Designing a minibinder against a DUF7674 domain-containing protein

A tryptophan, next to a phenylalanine on the same helix, is the landmark of this site on the target, a DUF7674 domain-containing protein. Other helices add further aromatic and aliphatic side chains, and the bordering loops are rich in acids.

Target: MVEPPITREDMFAPLLAADESFRPLWSAFLEEWADEAELPLYIALHALDEHIQEYLEAGRNEKLDAIFSVVERWHLHGDHYVRVAATVGLLEGLQNRLGAKPDKMAALERRLGPDCRRWWKRLNRFWQGDTDALSGLADRPSSP

Starting binder, 76 residues: MTKEELIEKLKKLKEYAYFVADYAPELVDELEEEFEEFEEDYEEFKEENPDSEIIEIIELFNKEEIKSYLKYIARK

Structure prediction before any mutation:
């Protein structure tokens, strides 16, 4: 089955469909940045990281599963921008927020899809000194 | 400078950006100076190591993440 790649313009539509509770944050982001020619989407990803952390703290695993099903699609079917943003934006922001909370780090990792979890682990190795760990991040879609 | 030293500088810059964004937005000018210093070191690294695979990855961090945080902080 061949689908068109998910683009920076399209990536948040399936997220909103998976979790309508993010819509107020998305609407606020669009309103604040409406005057920019190029939306700084990493800011919206930062807001999504906080939203995910709130679900994690509240034990809302069904919400986490729905969101990370979308993130798995970003890694598997996204264009260059979307694949990089999923790892360098979303996953890195989560690691920064949860770095001092190892039980929450482990709990979140269990909710990630398989390809997302692979990049989560590679991102950790990269910052630990394995400078080759992120090779191929944006070069081509991953196979499950 | 080695790629490991450059990556360590990038790591510290990103940690500083998170700190300024969350706790000390009044330090945005100092963050911008640190980013400019990192960019100078990175340009020198590229001249000395034009075929390094780490260049693609660092460009992604520099272009999108740090620049987005600078815009975010400037609006707070």
């Amino acid at each position: 089955m061949v689908e068109p790649p998910i683009t920076r313009e399209d990536m948040f539509a399936p997220l909103l469909a998976a979790d309508e509770s993010f819509r107020p944050l998305w609407s606020a982001f669009l309103e604040e940045w409406a005057d920019e020619a190029e939306l700084p989407l990493y800011i919206a990803l930062h807001a999504l990281d906080e939203h995910i952390q709130e679900y994690l703290e509240a034990g809302r695993n069904e919400k986490l599963d729905a969101i990370f099903s979308v993130v798995e699609r970003w890694h598997l079917h996204g264009d260059h921008y979307v694949r990089v943003a999923a790892t360098v934006g979303l996953l890195e922001g989560l690691q920064n927020r949860l770095g001092a909370k190892p039980d929450k780090m482990a709990a979140l990792e269990r909710r990630l899809g398989p390809d997302c979890r692979r990049w989560w682990k590679r991102l950790n190795r990269f910052w630990q000194g394995d400078t080759d760990a992120l090779s191929g991040l944006a070069d081509r879609p991953s196979s499950p | 400078m080695t790629k490991e030293e450059l990556i360590e500088k990038l790591k510290k810059l990103k940690e500083y950006a998170y700190f300024v964004a969350d706790y000390a937005p009044e330090l945005v000018d100092e963050l911008e100076e640190e980013f400019e210093e990192f960019e100078e070191d990175y340009e020198e690294f590229k001249e000395e190591n034009p075929d390094s695979e780490i260049i693609e990855i660092i460009e992604l961090f520099n272009k999108e993440e740090i620049k987005s945080y600078l815009k975010y902080i400037a609006r707070k």

At the start, binder helices 1 and 3 meet that pair, target W127 and F126, while helix 4 lies along target W33, Y42, I43 and H46. All structures here are predictions, and each outcome comes from comparing computed interfaces, with nothing measured. Every variant is made from the working design, meaning the best one so far.

1. With K3H, I7W and Y72E, predicted affinity falls. In the starting binder, K3 hydrogen-bonds to target T131, I7 rests against F126 and W127, and Y72 covers target I43. The variant cannot be placed reliably, so its contacts are unknown. Crowding by the tryptophan or a charge beside I43 could be responsible. The start remains the working design.

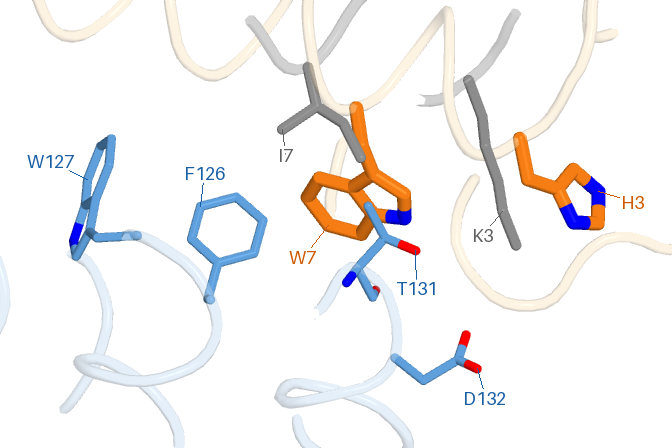
Binder I7W and K3H near target F126, W127, T131 and D132, with old side chains gray, new ones orange and target residues blue. Throughout, dashed lines are the polar contacts of just the one model drawn; the discussion ignores those that don't recur across predictions.

2. K3V, F61M and E65D leave the modelled interaction about the same and are not kept. Binder V3 touches target T131 without the old hydrogen bond. In the loop before helix 4, M61 holds on to target V88, F126 and W127 but gives up E92 and L134. Binder D65 escapes the like charge of target E92 and hydrogen-bonds to H46, so gains and losses may cancel.

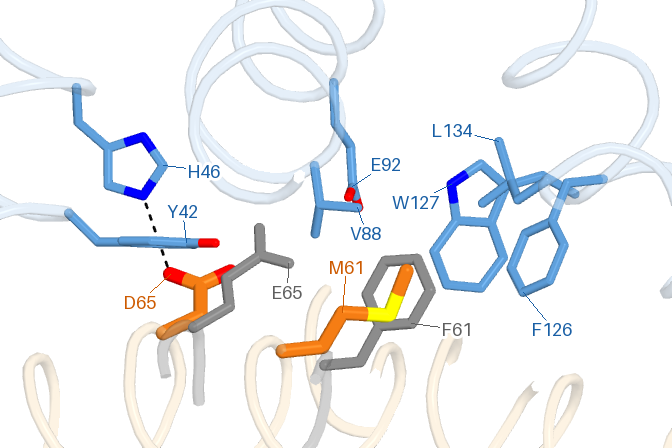
Binder F61M and E65D with target Y42, H46, V88, E92, F126 and W127.

3. L60M and K71S make no real difference to the calculation, so the working design stays. On helix 3, methionine meets target V84 as leucine did. On helix 4, serine loses the lysine's contact with target W33 and its salt bridge to E36. These may contribute little, as is common for exposed ion pairs, unless M60 compensates.

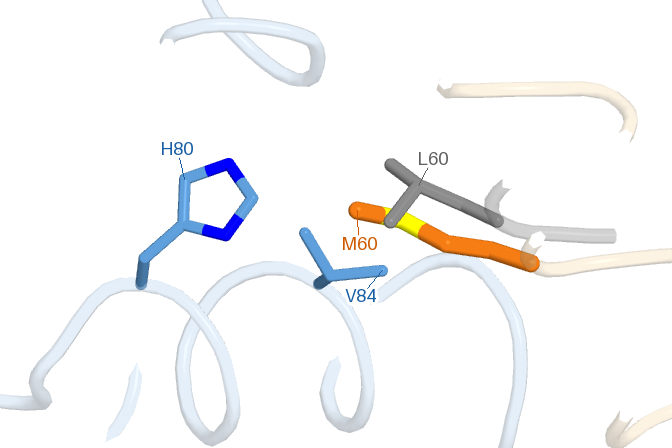
Binder L60M beside target H80 and V84.

4. After I57V and F61L, predicted affinity holds level, and neither is carried forward. Binder V57 still reaches target F126 and L134, and L61 keeps the phenylalanine's hydrophobic partners, losing only target E92. This patch seems to tolerate somewhat smaller nonpolar side chains.

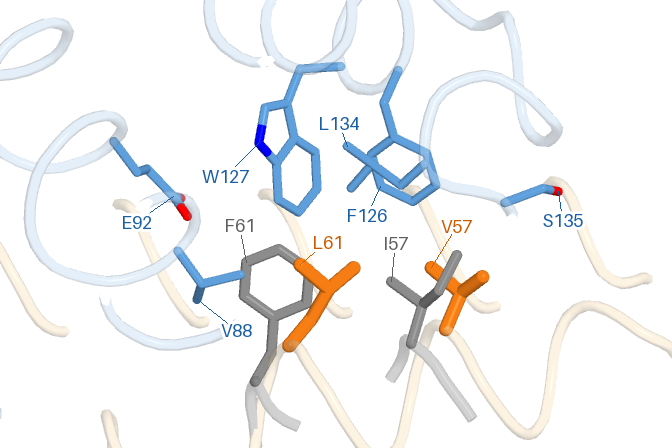
Binder F61L and I57V with target V88, E92, F126, W127 and L134.

5. E64K is favored by the calculation and enters the working design. This helix 4 residue lies against target Y42 and Y81 both before and after, so the contacts do not explain the gain. One plausible reason is electrostatic: the nearby target loop carries D35, E36 and E38, which should suit a lysine better than another acid.

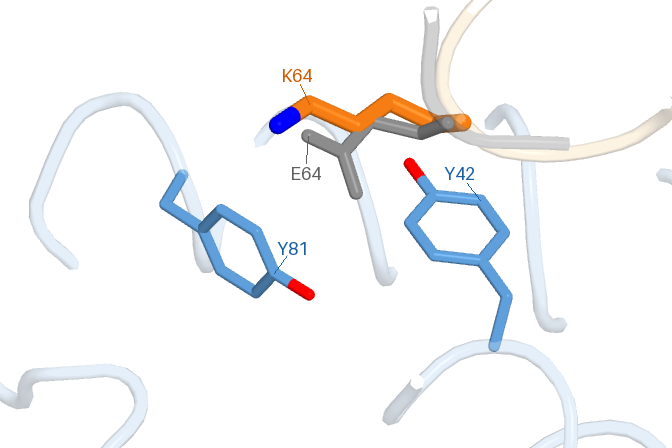
Binder E64K beside target Y42 and Y81.

6. L10M and I57Y weaken the modelled interaction and are dropped. On helix 1, M10 loses the leucine's hold on target W127. Binder Y57 adds contact with target V88 and a hydrogen bond to E92, but binder I7 and K14 also leave W127, and I54 leaves F126. The larger ring may disturb its neighbors' fit, though the two replacements cannot be separated.

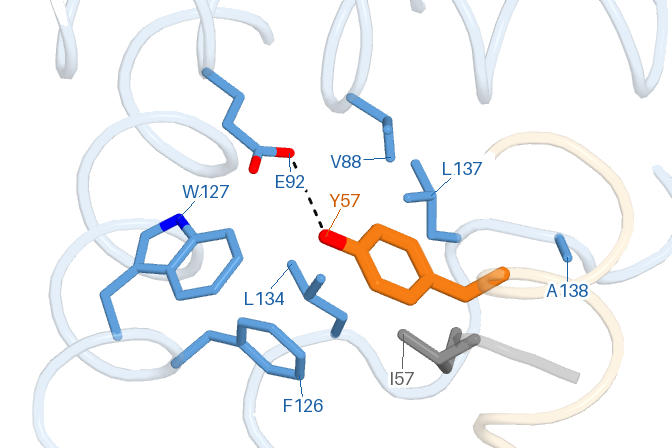
Binder I57Y among target V88, E92, F126, W127 and L134.

7. D22M with Y72R is disfavored by the calculation, leaving the working design unchanged. Methionine removes the hydrogen bond from binder D22, on helix 1, to target H46. Binder R72 keeps target W33 and pairs with E32, but no longer covers I43. The binder also shifts, with its K14 losing packing against target E92 and W127. The new salt bridge apparently cannot repay these losses.

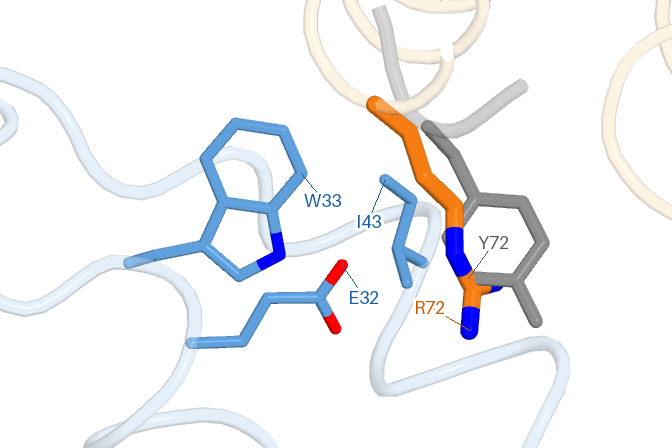
Binder Y72R with target E32, W33 and I43.

8. L10F and I57F lower predicted affinity and are set aside. Binder F10 still touches target W127, and F57 adds V88 to the isoleucine's partners. Elsewhere, binder K14, Y18 and K64 come away from target W127, G93 and Y42, respectively. As in variant 6, an aromatic ring at 57 may gain local contact at the expense of the wider fit.

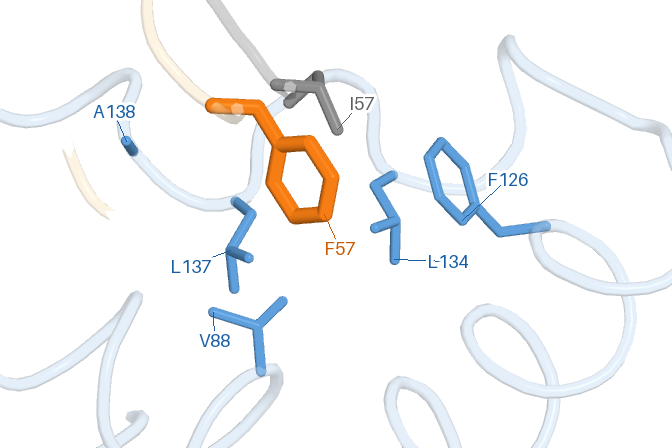
Binder I57F near target V88, F126 and L134.

9. With K67Q alone, the modelled interaction gets weaker, so lysine stays. Neither side chain at this helix 4 position makes lasting contact with the target. Binder K3 and E4 gain contacts with target D132 and T131, while binder K14, Y18 and I57 lose them with W127, G93 and F126. The effect looks indirect, and its cause is unclear.

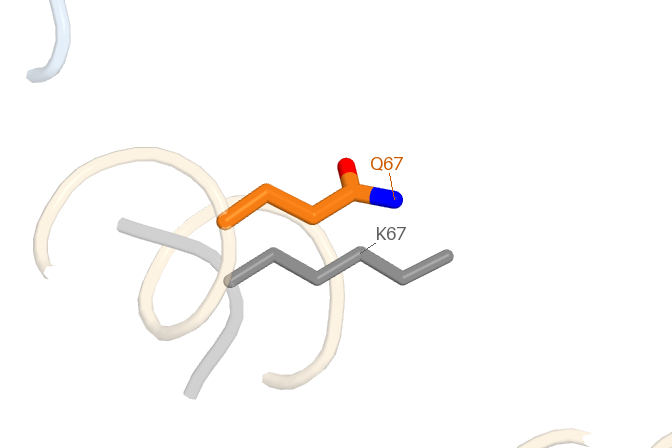
Binder K67Q, with no target residue near enough to draw.

10. K3F, K11L and Y72F send predicted affinity sharply down and are discarded. In the working design, K3 hydrogen-bonds to target T131, K11 lies against W127, and Y72 spans target W33 and I43. All three replacements remove polar groups, which may matter, but the variant has no dependable binding geometry from which to assign blame.

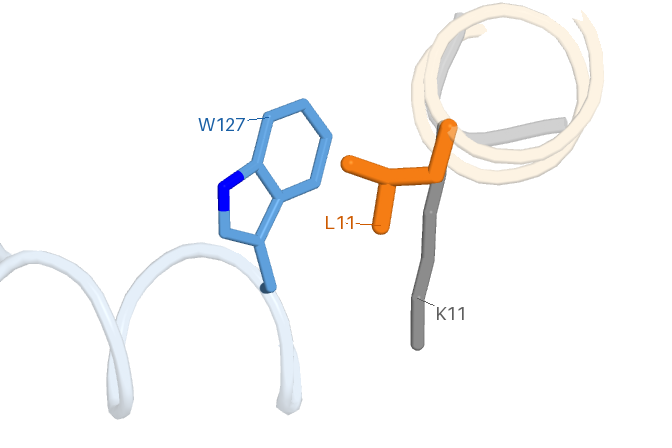
Binder K11L beside target W127, with the variant laid onto the earlier design's pose.

11. E56L, K64M and R75G are disfavored by the calculation and not kept. On helix 3, L56 trades a like-charge approach to target D139 for contact with A138, and binder M64 still meets target Y42 and Y81. Glycine, however, erases everything binder R75 did: the hydrogen bond to the target E32 backbone, packing against W33, and salt bridges to D35 and E36. That loss is a likely cost, as are glycine's poor helix propensity and the missing charge at 64.

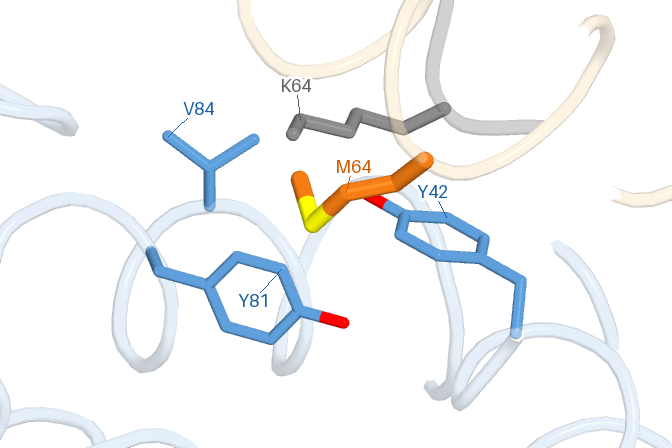
Binder K64M with target Y42, Y81 and V84.

12. With I7Q and S68Q, predicted affinity rises, and both join the working design. Binder Q7 gives up target W127 but stays against F126 and T131 and hydrogen-bonds to the F126 backbone. On helix 4, serine touched only target I43, whereas Q68 also reaches P40 and Y42 and bonds to the Y42 backbone. Glutamine's length and amide tip may help at either position.

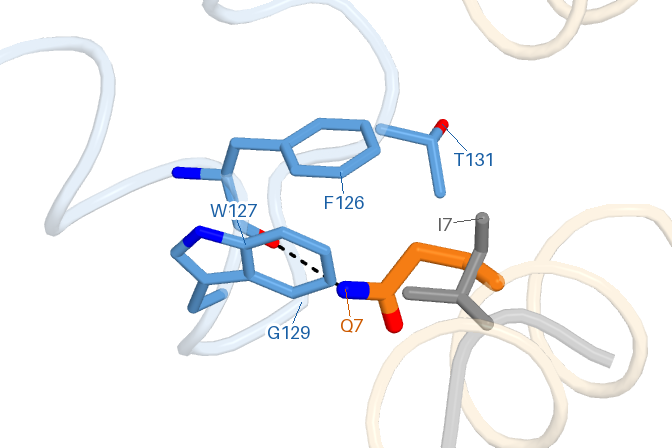
Binder I7Q near target F126, W127, G129 and T131.

13. Y18V and Y72E make the modelled interaction much weaker, so both tyrosines stay. On helix 1, Y18 lay across target E92, G93 and N96 and hydrogen-bonded to E92, while the short valine makes no consistent contact. Binder E72 keeps target I43 but loses W33, and Q68 loses its backbone hydrogen bond. The rings probably supply reach and surface that these replacements lack.

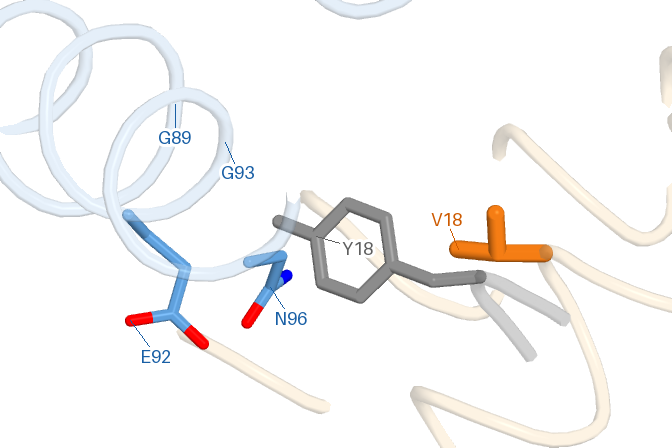
Binder Y18V opposite target G89, E92, G93 and N96.

14. K3F, Y18K and Q68M are strongly disfavored by the calculation and go no further. They remove the lysine paired with target D132, the ring over G93 and N96, and the amide beside Y42. No trustworthy pose emerges, so the cause is unresolved, although this is another large fall on replacing binder Y18.

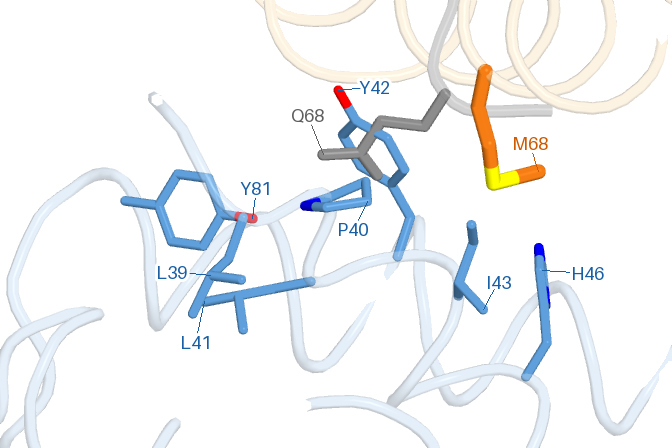
Binder Q68M among target P40, Y42, I43 and H46.

15. After D22K and I57L, predicted affinity falls steeply, and the working design stands. Binder D22 had hydrogen-bonded to target H46, and I57 had rested on F126 and L134. The variant's placement is too uncertain to read new contacts. Losing D22 also accompanied the fall in variant 7, which makes it a suspect, but leucine's different branching could contribute.

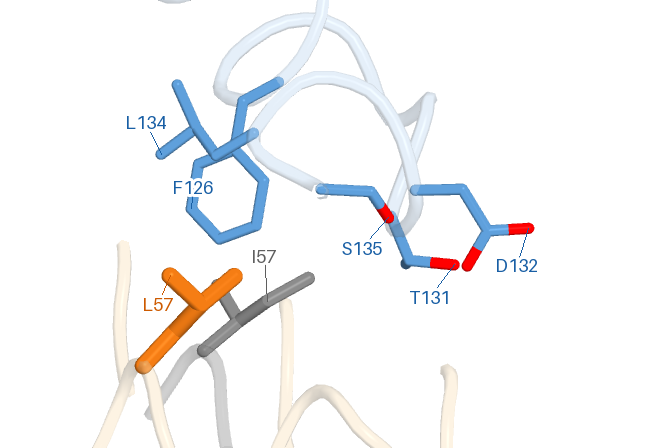
Binder I57L near target F126, T131, D132 and L134, with the variant laid onto the earlier design's pose.

16. E4G, K14R and I54F strengthen the modelled interaction, and all are carried forward. On helix 1, R14 keeps the salt bridge to target E92 and the contact with W127, and adds a hydrogen bond to the V88 backbone, as suits a guanidinium group with several donors. On helix 3, F54 reaches target F126 as well as T131. Binder position 4 only grazes T131 either way, so the other two are the likelier contributors.

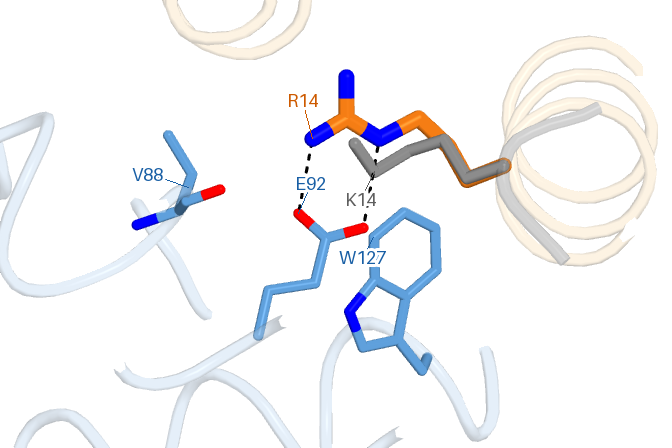
Binder K14R with target V88, E92 and W127.

17. K3N and Y69W raise predicted affinity and become part of the working design. Binder N3 exchanges the salt bridge to target D132 for contact with T131. On helix 4, W69 keeps target I43 and lies against H46, to which the tyrosine had hydrogen-bonded. The broader ring may cover this patch better, though neither replacement is tested alone.

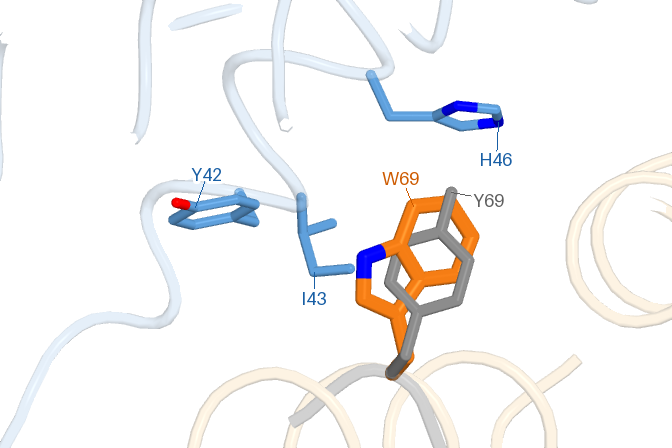
Binder Y69W beside target Y42, I43 and H46.

18. With K67Q and L70R, the modelled interaction becomes far weaker, and both are rejected. Neither helix 4 position has a stable target partner before or after, and the lost contact between binder I57 and target D132 hardly explains so large a fall. An arginine in place of L70 might upset the binder's own packing, adding to the cost of K67Q seen in variant 9.

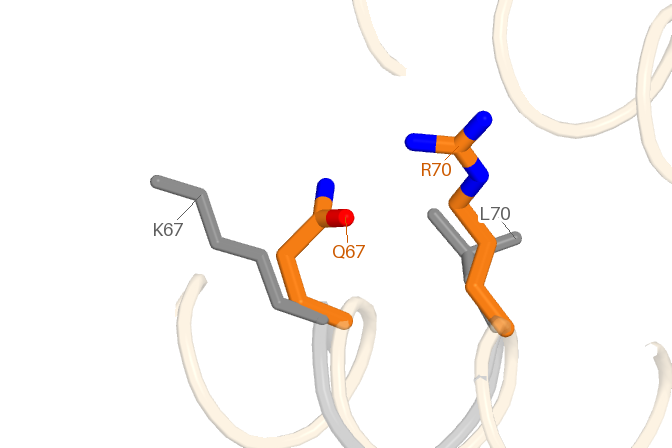
Binder K67Q and L70R, with no target residue within drawing range.

19. Q7V and K67Q leave predicted affinity essentially unchanged and are not adopted. Binder V7 loses the hydrogen bond to the target F126 backbone but gains W127, while binder L10 and F54 come off F126. Valine may be as suitable as glutamine here, or it may offset a penalty from K67Q.

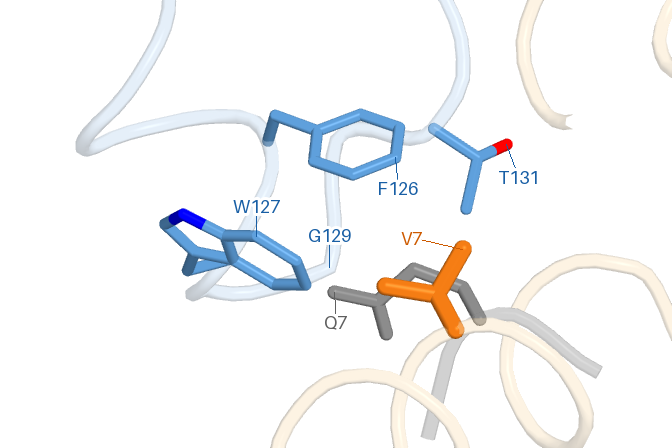
Binder Q7V near target F126, W127, G129 and T131.

The best design overall is variant 17, which carries K3N, E4G, I7Q, K14R, I54F, E64K, S68Q and Y69W. The calculation favors it far above the start, and its interface is predicted with confidence.

Final binder: MTNGELQEKLKKLREYAYFVADYAPELVDELEEEFEEFEEDYEEFKEENPDSEFIEIIELFNKKEIKQWLKYIARK

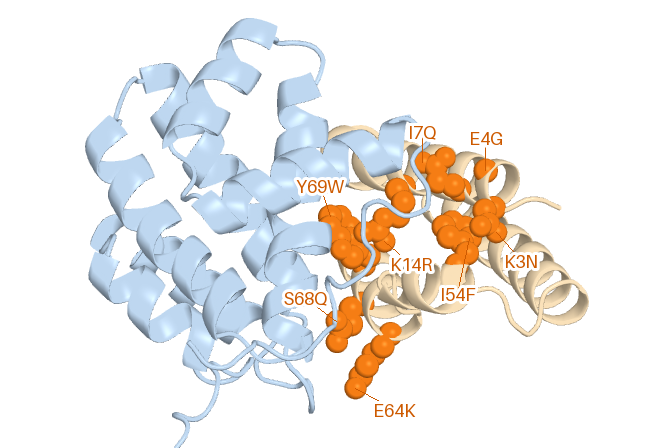
The final complex, with the target pale blue, the binder pale orange and side chains that differ from the start as orange spheres.

The predictions favor a binder that surrounds target F126 and W127 with nonpolar surface, here from L10, F54, I57, F61 and the stem of K11, with glutamine or valine at 7. Beside this cluster, they favor an arginine at 14 to link target E92 and the V88 backbone, a tyrosine at 18 over target G93 and N96, and an aspartate at 22 for target H46.

Along binder helix 4, the preferred pattern is aromatic rings at 69 and 72 against target I43, H46 and W33, glutamine at 68 near target P40, and positive charge facing the acidic loop. In the final model, binder K64 pairs with target E38, and R75 with D35 and E36. Only E64K is shown to help on its own, so the other preferences rest on combined replacements.

The calculations argue against aromatic rings at binder position 57, charged residues at 72, and giving up Y18, D22 or R75. They also suggest leaving binder K67 and L70 alone, since predicted affinity can fall even when the replaced residues have no lasting contact with the target.